How a small binder can grip a greasy strand ringed by acids

How does a small protein hold on to a surface that is oily in one stretch and negatively charged close by? Oily side chains must cover the first without leaving the second unanswered, and any acid the binder brings near the target's own acids risks repulsion. A strand at such a site also offers its backbone, which a strand of the binder can pair with.

The target is the Por secretion system C-terminal sorting domain-containing protein from Flavobacteriaceae, and the binder is a minibinder of 69 residues. Everything said here about structure and effect is computed by a structural model; it is plausible, but no experiment has checked it.

Target sequence: MKQFYILIIISLLNLNYLSAQITFEWLTATDNGSTITETIDGITVTFHGANDETSDVIINTPSGYCNSSNNVSWEITDTMLVSFSFSEPVDIASIIAFNGRGQSNTYTFTAIGGENSPVIASIVDGCAPAVSLNWINVTSFTVSTPTENQFGFDNLVLKSSSTLSIFDISLKETVNVFPNPTSDFIQISGLIEDEKYIIYSVLGEELKNGVISSKEKIGIQHLNKGMYFLKLENGNTLKFIKE

Starting binder sequence: SLPERLERIVKAFFRSRGEDLEFKFLSQTRDFDGNPVLFYNAVNVDTGEKATATVVRFPDGSLRVYLRR

Predicted starting complex, target first:
């Protein structure tokens, strides 16, 4: 019974872990003034206009444009650069991009994150097939043009990976001095790399310094009986007792 | 440098968990809160398995690693 529930829970977690493509169609987007955001399945995309101007970044409800009820745009033809950012790294399949007013331009899509090549596409007024990006591990991207442009976007297609793992690393790693108390030497357990160190008296006087690795001993038999502080370059401070 | 320092910390973290990863720094940026965000390619030295790593550094100096493989 208990093992059966554990297997069911693991299976449900794995099912929830399986990634699916998410399409941002801006149907639930929020206008934040200088940006537009939409959140689907815990992933937030942010569309940034060319600057912090609150009137130029627009959620549009265009009749018949790409058969979408909404899109996002930089409405003024006065910039050569707009961008998107994400609340976490994503894999991006494609985006619909369009221009307006009978104009055309060359859009360069440039990823930030991963080893992703820029994608260049000719974009015209009206709906066109999505631009394939096929990018991995992207946190943001820019869209640039050689001349000032009015930018429009729809259907941004991306996914979370089922192989994405998240790790938190604290600066206060478990680092210990031993033996403690000691008479002859100290060693440090838990060092990630060689560290510069300083030994201080309780009055703050520097008594010894050097570089220590996890296998090295620091000789302290010349110190008087008492308490001392060992400060590492990584920010850790350890206390030991000479006996 | 920040990329080299964070690489050493992250490499040591995975080694302590039984994985020997080699990292190649790609680029860095900032998130919305101004935290440094660093991107690396990674490879498992023992298996040859490739991965990517995104490392965020918070104001208290702690790290969050997004590893995709």
């Amino acid at each position: 019974m208990k093992q059966f529930y554990i297997l069911i829970i693991i299976s449900l977690l794995n099912l929830n872990y399986l990634s699916a493509q998410i399409t941002f169609e801006w149907l639930t987007a929020t206008d934040n003034g200088s940006t537009i955001t939409e959140t689907i399945d815990g992933i937030t995309v942010t569309f940034h206009g060319a600057n912090d101007e609150t009137s130029d970044v627009i959620i549009n409800t265009p009749s018949g444009y790409c058969n979408s009820s909404n899109n996002v745009s930089w409405e003024i033809t006065d910039t050569m650069l707009v961008s998107f950012s994400f609340s976490e790294p994503v894999d991006i399949a494609s985006i619909i991009a369009f221009n307006g007013r009978g104009q055309s331009n060359t859009y360069t899509f440039t990823a930030i994150g991963g080893e992703n090549s820029p994608v260049i596409a000719s974009i015209v007024d009206g709906c066109a097939p999505a631009v394939s990006l096929n990018w991995i591990n992207v946190t943001s991207f820019t869209v640039s043009t050689p001349t000032e442009n009015q930018f429009g976007f729809d259907n941004l297609v991306l996914k979370s990976s089922s192989t994405l793992s998240i790790f938190d690393i604290s600066l206060k790693e478990t680092v210990n001095v031993f033996p403690n108390p000691t008479s002859d030497f100290i060693q440090i357990s838990g060092l990630i790399e060689d560290e510069k160190y300083i030994i201080y008296s309780v009055l703050g006087e520097e008594l010894k310094n050097g570089v220590i690795s996890s296998k090295e001993k620091i000789g302290i038999q010349h110190l008087n009986k008492g308490m001392y502080f060992l400060k590492l370059e990584n920010g850790n401070t350890l206390k030991f007792i000479k006996e | 440098s920040l990329p080299e320092r964070l690489e050493r910390i992250v490499k040591a973290f995975f080694r302590s968990r039984g994985e020997d990863l080699e990292f190649k720094f790609l680029s860095q940026t900032r998130d919305f809160d101004g935290n440094p965000v660093l991107f690396y390619n990674a490879v498992n030295v023992d298996t040859g398995e490739k991965a990517t790593a995104t490392v965020v550094r918070f104001p208290d100096g702690s790290l969050r690693v997004y590893l995709r493989r």

Where do these features lie? On the target, the strand from S165 to I169 carries the oily I166 and F167, with L164 just before it and L171 just after. Acids sit at D91, E115, D168, E193 and E195, and a polar loop includes N116, S117 and P118. On the binder, helix 1 and four strands are available to meet them. The model does not settle on a dependable placement for the starting design, so its contacts cannot be read with confidence. It serves as the first parent sequence, and each trial is compared with the parent sequence of the moment.

Trial 1. What does the replacement D31N do in strand 1 of the binder? The old aspartate has no contact that can be trusted, because the starting pose is itself uncertain. The new asparagine is similar in size but carries no charge.
Prediction: the effect is positive, and D31N enters the parent sequence. N31 now hydrogen-bonds to the target's E115 and rests against it. A likely reason is charge: an aspartate here would bring a second negative group towards E115, while asparagine stays polar without that repulsion.

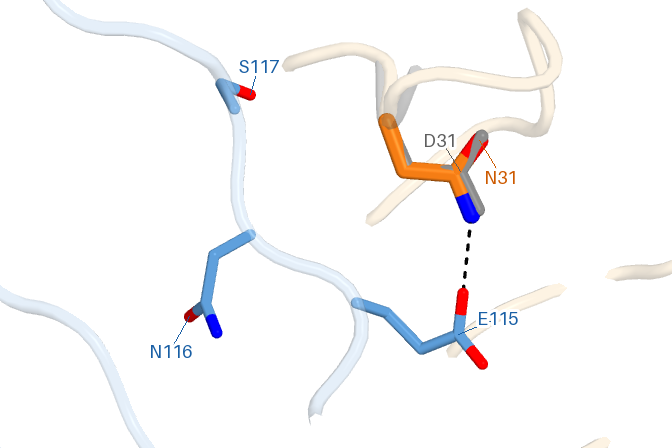
Close-up of D31N, with the target residues E115, N116 and S117. In every panel, a dashed line is a polar contact in that particular model; a bond that most other predictions lack is treated as absent in the text.

Trial 2. Can a small side chain stand in for a large aromatic one in strand 4? The replacement is Y66T. In the parent sequence, Y66 hydrogen-bonds to the target's E115 and also lies against I136, N137, L164 and I166.
Prediction: the effect is strongly negative, and the parent sequence keeps Y66. With T66 the model no longer finds a dependable placement, so there are no new contacts to read. Threonine is much smaller and has no ring, so it probably cannot cover the same oily area.

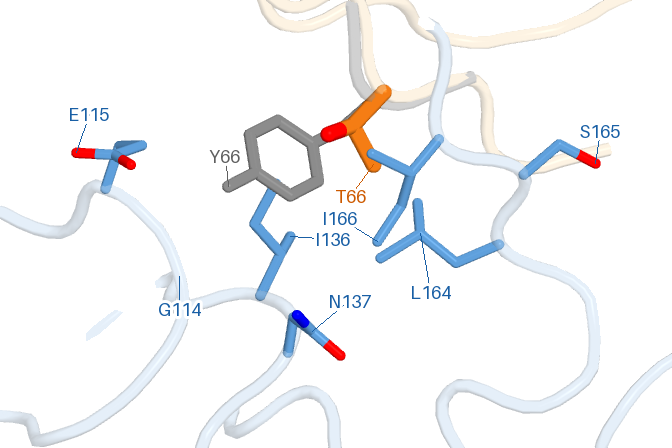
Close-up of Y66T, with the target residues G114, E115, I136, N137, L164, S165 and I166.

Trial 3. Does one extra methyl group matter near the start of strand 4? The replacement is S62T. The old serine only grazes the target's I169 and S170.
Prediction: the effect is close to nil, and the parent sequence stays as it is. T62 grazes the same two residues. Elsewhere, the binder's R5 loses its salt bridge with the target's E195, yet the overall result hardly moves. A small change at a position with so little contact plausibly has little to alter.

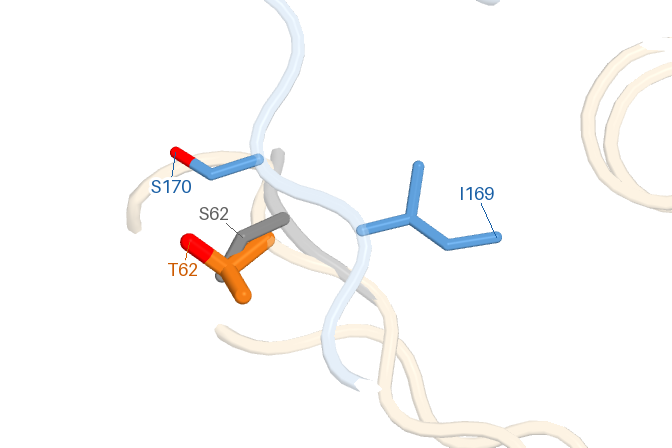
Close-up of S62T, with the target residues I169 and S170.

Trial 4. How much do two arginines at opposite ends of the chain contribute? The replacements are R5K in helix 1 and R68V in strand 4. R5 forms salt bridges with the target's E193 and E195. R68 forms one with D91 and lies along L164, although it also sits near the positively charged K159.
Prediction: the effect is negative, and both arginines stay in the parent sequence. The variant has no dependable placement. R5K keeps the positive charge while R68V removes one, so the lost partner for D91 is a reasonable suspect, but the pair is tested together and the blame cannot be divided.

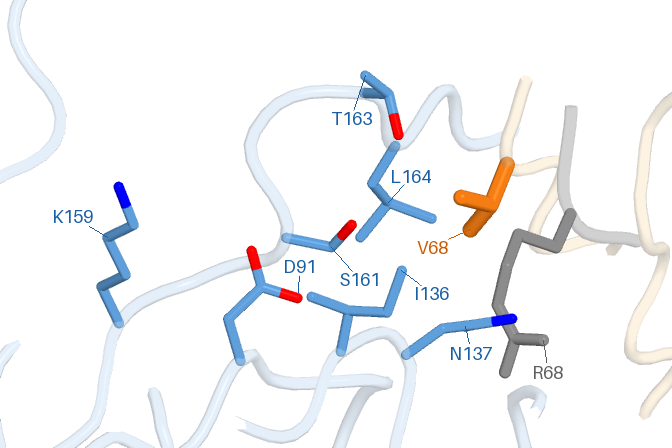
Close-up of R68V, with the target residues D91, I136, N137, K159, S161, T163 and L164.

Trial 5. What if an oily residue and a charged one in strand 4 are both exchanged? The replacements are L67E and R68L. L67 pairs backbone to backbone with the target's S165 and covers F167. R68 has the same contacts as in the previous trial: the salt bridge with D91, the touch on L164 and the nearby K159.
Prediction: the effect is strongly negative, so neither replacement is kept. No reliable contacts remain to be compared. The swap puts a negative charge where an oily side chain faced F167 and takes a positive one away from D91. Both changes look unfavorable on chemical grounds, though their shares are unknown.

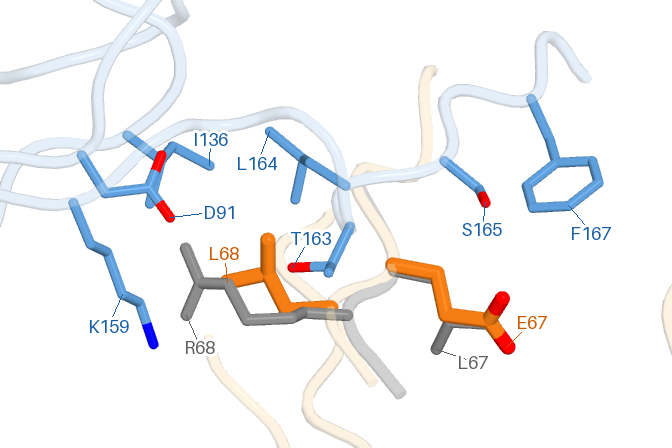
Close-up of R68L and L67E, with the target residues D91, I136, K159, T163, L164, S165 and F167.

Trial 6. Can helix 1 take an acid while strand 4 takes a bulky ring? The replacements are I9D and V65Y. I9 rests on the target's L171 and E193, and V65 pairs backbone to backbone with F167.
Prediction: the effect is strongly negative, and the parent sequence is unchanged. Once again the model offers no dependable pose. Aspartate is a poor match for oily L171 and would add negative charge near E193, which may explain part of the loss. Whether the tyrosine also hurts cannot be told from this pair.

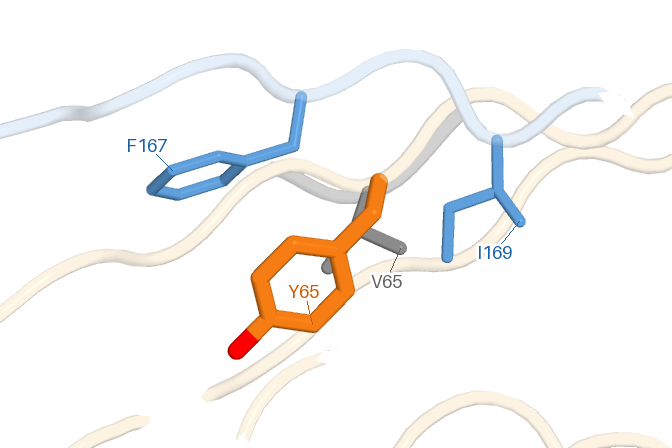
Close-up of V65Y, with the target residues F167 and I169.

Trial 7. Does the loop after strand 1 prefer a ring or a long charged chain? The replacements are F32K in that loop and L63M in strand 4. F32 lies against the target's T110, while L63 pairs backbone to backbone with I169.
Prediction: the effect is strongly positive, and both replacements join the parent sequence. K32 now lies against P118 and pairs through its backbone with N116, M63 keeps the pairing with I169, and the binder's V37 gains contact with E115. A polar chain may suit this loop better than an oily ring, but the two replacements arrive together and neither can claim the gain.

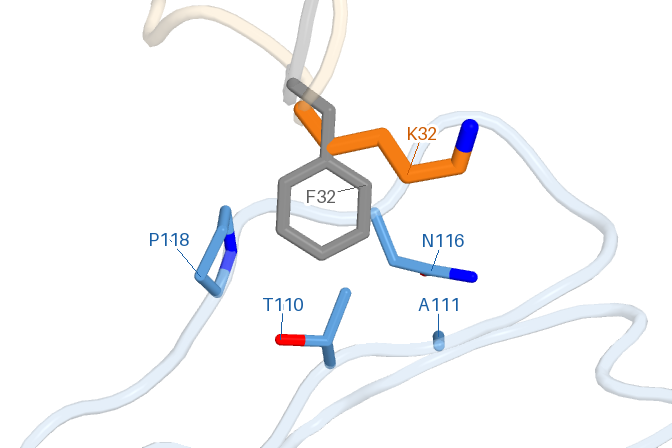
Close-up of F32K, with the target residues T110, A111, N116 and P118.

Trial 8. Is there room for a slightly larger side chain in strand 2, along with an acid in strand 4? The replacements are V37I and L67E. V37 touches the target's E115; L67 pairs with the backbone of S165 and covers F167.
Prediction: the effect is negative, and the parent sequence keeps V37 and L67. I37 moves its contact to N116, and the binder's Y66 loses its hydrogen bond to E115. E67 still pairs with S165 and still touches F167, so contact alone does not explain the drop. A charged side chain against an oily ring is one possible cause.

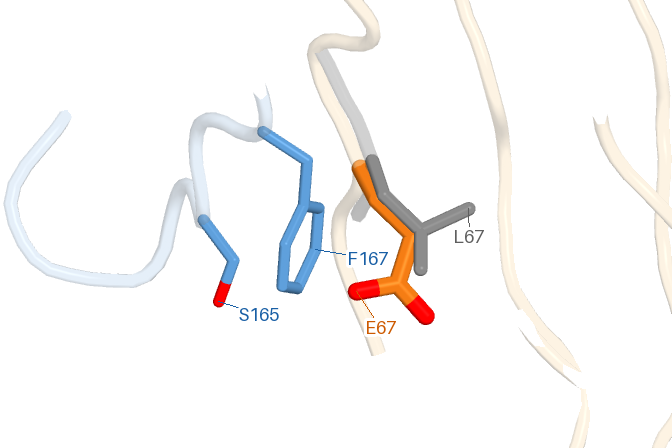
Close-up of L67E, with the target residues S165 and F167.

Trial 9. What does F13 in the middle of helix 1 provide? The replacement is F13P, made alone. The old phenylalanine covers both F167 and I169 of the target.
Prediction: the effect is strongly negative, and F13 remains in the parent sequence. P13 still touches I169 but no longer reaches F167. M63 gains contact with I169, while V37 loses E115. The loss of a large aromatic surface is a likely reason.

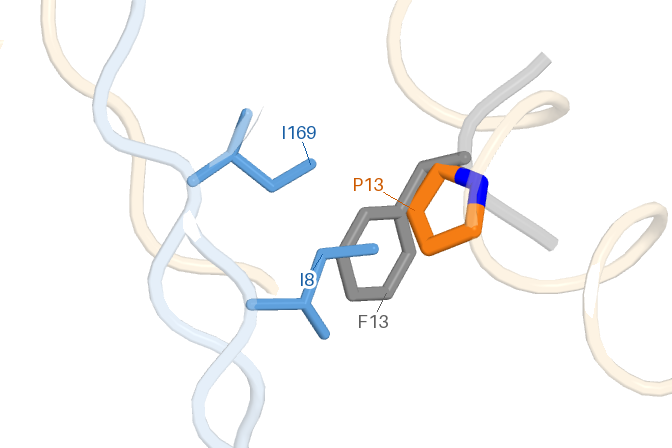
Close-up of F13P, with the target residues I8 and I169.

Trial 10. Do two more arginines earn their places? The replacements are R17P in helix 1 and R57Q in strand 3. R17 lies along the target's F167, and R57 makes only a fleeting touch on N234.
Prediction: the effect is strongly negative, and both arginines are retained. The variant loses its dependable pose. R17 has the firmer contact beforehand, and proline is too short to replace its long chain, which makes R17P the likelier culprit, though the pair does not prove it.

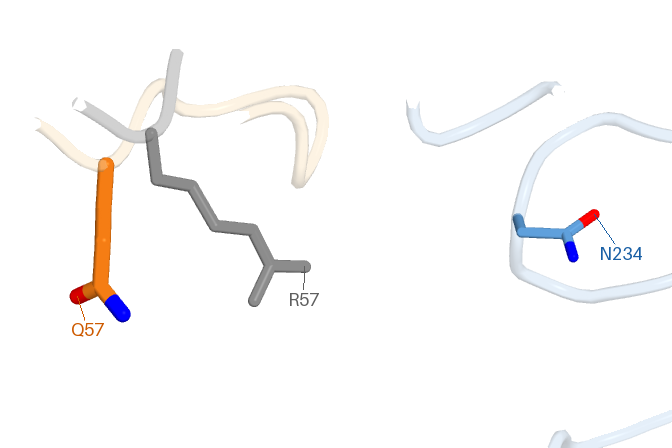
Close-up of R57Q, with the target residue N234.

Trial 11. Can two oily side chains be trimmed without losing their partners? The replacements are F14L in helix 1 and V56A in strand 3. F14 rests on the target's F167, and V56 on E115.
Prediction: the effect is positive, and both replacements pass into the parent sequence. L14 still meets F167 and A56 still meets E115. Around them, I9 gains contact with I169, V65 gains contact with F167, and R69 gains a hydrogen bond to S165. Smaller side chains may let the neighbors settle closer, but the gain belongs to the pair.

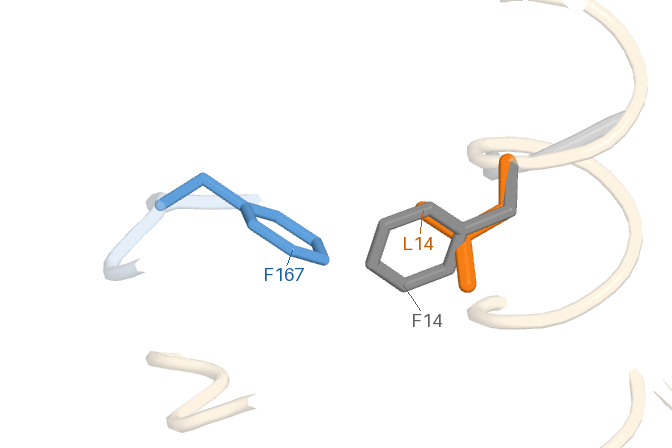
Close-up of F14L, with the target residue F167.

Trial 12. How does the updated parent sequence take a proline in helix 1 and a neutral chain in strand 3? The replacements are F13P and R57Q. F13 covers the target's F167 and I169, and the side chain of R57 now hydrogen-bonds to the backbone of N234.
Prediction: the effect is strongly negative, and the parent sequence stands. No trustworthy contacts survive. Losing the aromatic cover at F13 fits the result of that replacement on its own, while the part played by R57Q stays open.

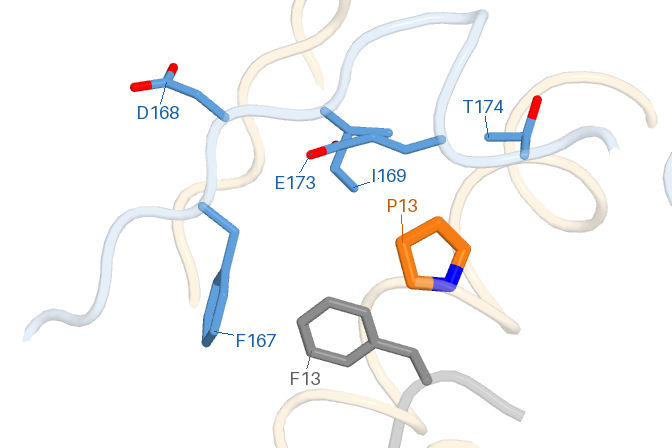
Close-up of F13P, with the target residues F167, D168, I169, E173 and T174.

Trial 13. What if strand 1 loses a hydroxyl and regains an acid? The replacements are T29A and N31D. T29 hydrogen-bonds to the target's S117, and N31 hydrogen-bonds to E115 and rests on it.
Prediction: the effect is strongly negative, so T29 and N31 stay. The model places this variant without confidence. Alanine cannot offer a side-chain hydrogen bond to S117, and aspartate returns a negative charge to the neighborhood of E115. Either could contribute, and the trial does not separate them.

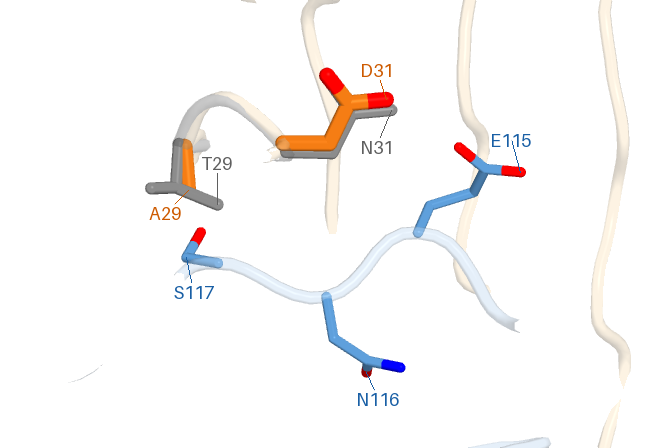
Close-up of N31D and T29A, with the target residues E115, N116 and S117.

Trial 14. Does lengthening an acid in the loop after strand 1 change how helix 1 tolerates proline? The replacements are F13P and D33E. F13 again covers F167 and I169 of the target, while D33 has no lasting contact with it.
Prediction: the effect is strongly negative, and the parent sequence is untouched. The pose becomes undependable. D33E keeps the charge at a position without a steady partner, so the loss of F13's ring is the more likely cause.

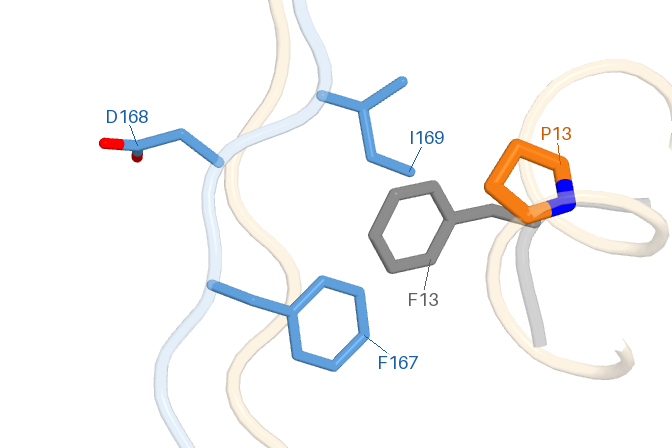
Close-up of F13P, with the target residues F167, D168 and I169.

Trial 15. Can F13 carry a hydroxyl while V65 becomes a long charged chain? The replacements are F13Y and V65R. F13 lies on the target's F167 and I169; V65 touches F167 and pairs with its backbone.
Prediction: the effect is strongly negative, and neither replacement is kept. No dependable contacts are left. Tyrosine retains the ring, so the charge placed beside oily F167 by V65R may be the greater problem, but this remains a guess from a paired trial.

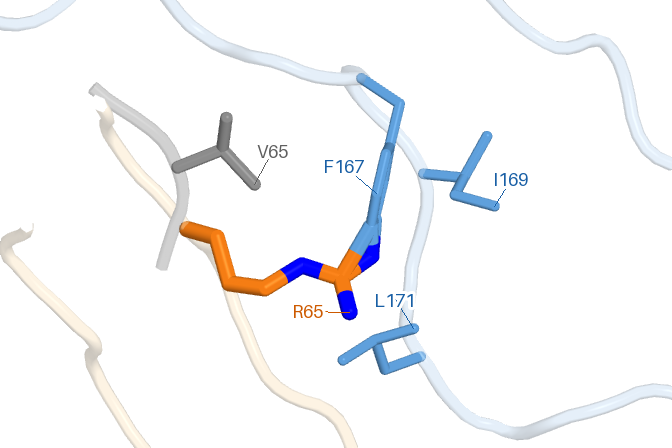
Close-up of V65R, with the target residues F167, I169 and L171.

Which sequence stands at the end? It is the parent sequence set in trial 11, carrying D31N, F32K, L63M, F14L and V56A. Its predicted improvement over the starting design is large, and the model now places it with confidence.

Final binder sequence: SLPERLERIVKAFLRSRGEDLEFKFLSQTRNKDGNPVLFYNAVNVDTGEKATATVARFPDGSMRVYLRR

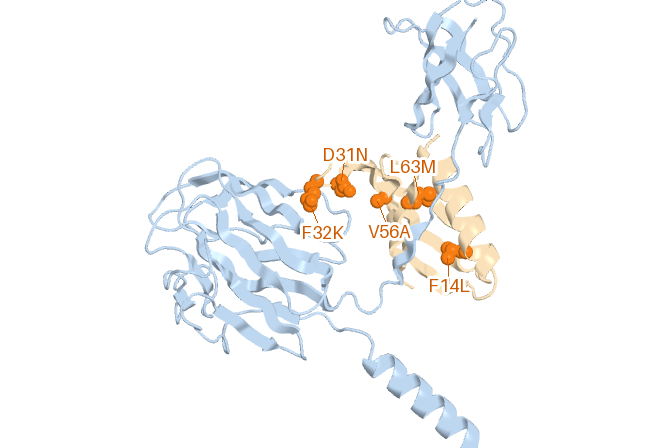
The whole final complex, with the target in pale blue, the binder in pale orange and the side chains that differ from the start as orange spheres.

What does this target want from a binder? The predictions favor an oily face over the strand from S165 to I169. In helix 1, I9, F13 and L14 supply it, and F13 is the best supported: proline there is strongly negative even alone. In strand 4, M63, V65 and L67 pair with the target's backbone, and V65 and L67 also cover F167. Charged replacements at 65 and 67 appear only in losing pairs, so avoiding them is sensible rather than proven.

What belongs beside the acids? Y66 deserves protection, since it joins a broad aromatic surface to a hydrogen bond with E115, and threonine alone fails there. N31 suits E115 better than aspartate does, a view backed by the single replacement and consistent with the later pair. Arginines answer the other acids: R5 meets E195, R8 meets E193, R64 meets E115 and D168, and R68 meets D91. Valine and leucine at 68 both appear in losing pairs, which favors keeping the positive charge, with some doubt.

And the edges? T29 hydrogen-bonds to S117, and K32 fits the loop at N116 and P118, though the separate value of each is untested. Position 62 seems tolerant of a small change. The predictions caution most clearly against proline at F13 and against shrinking Y66; they also advise against new acids near E115 or E193.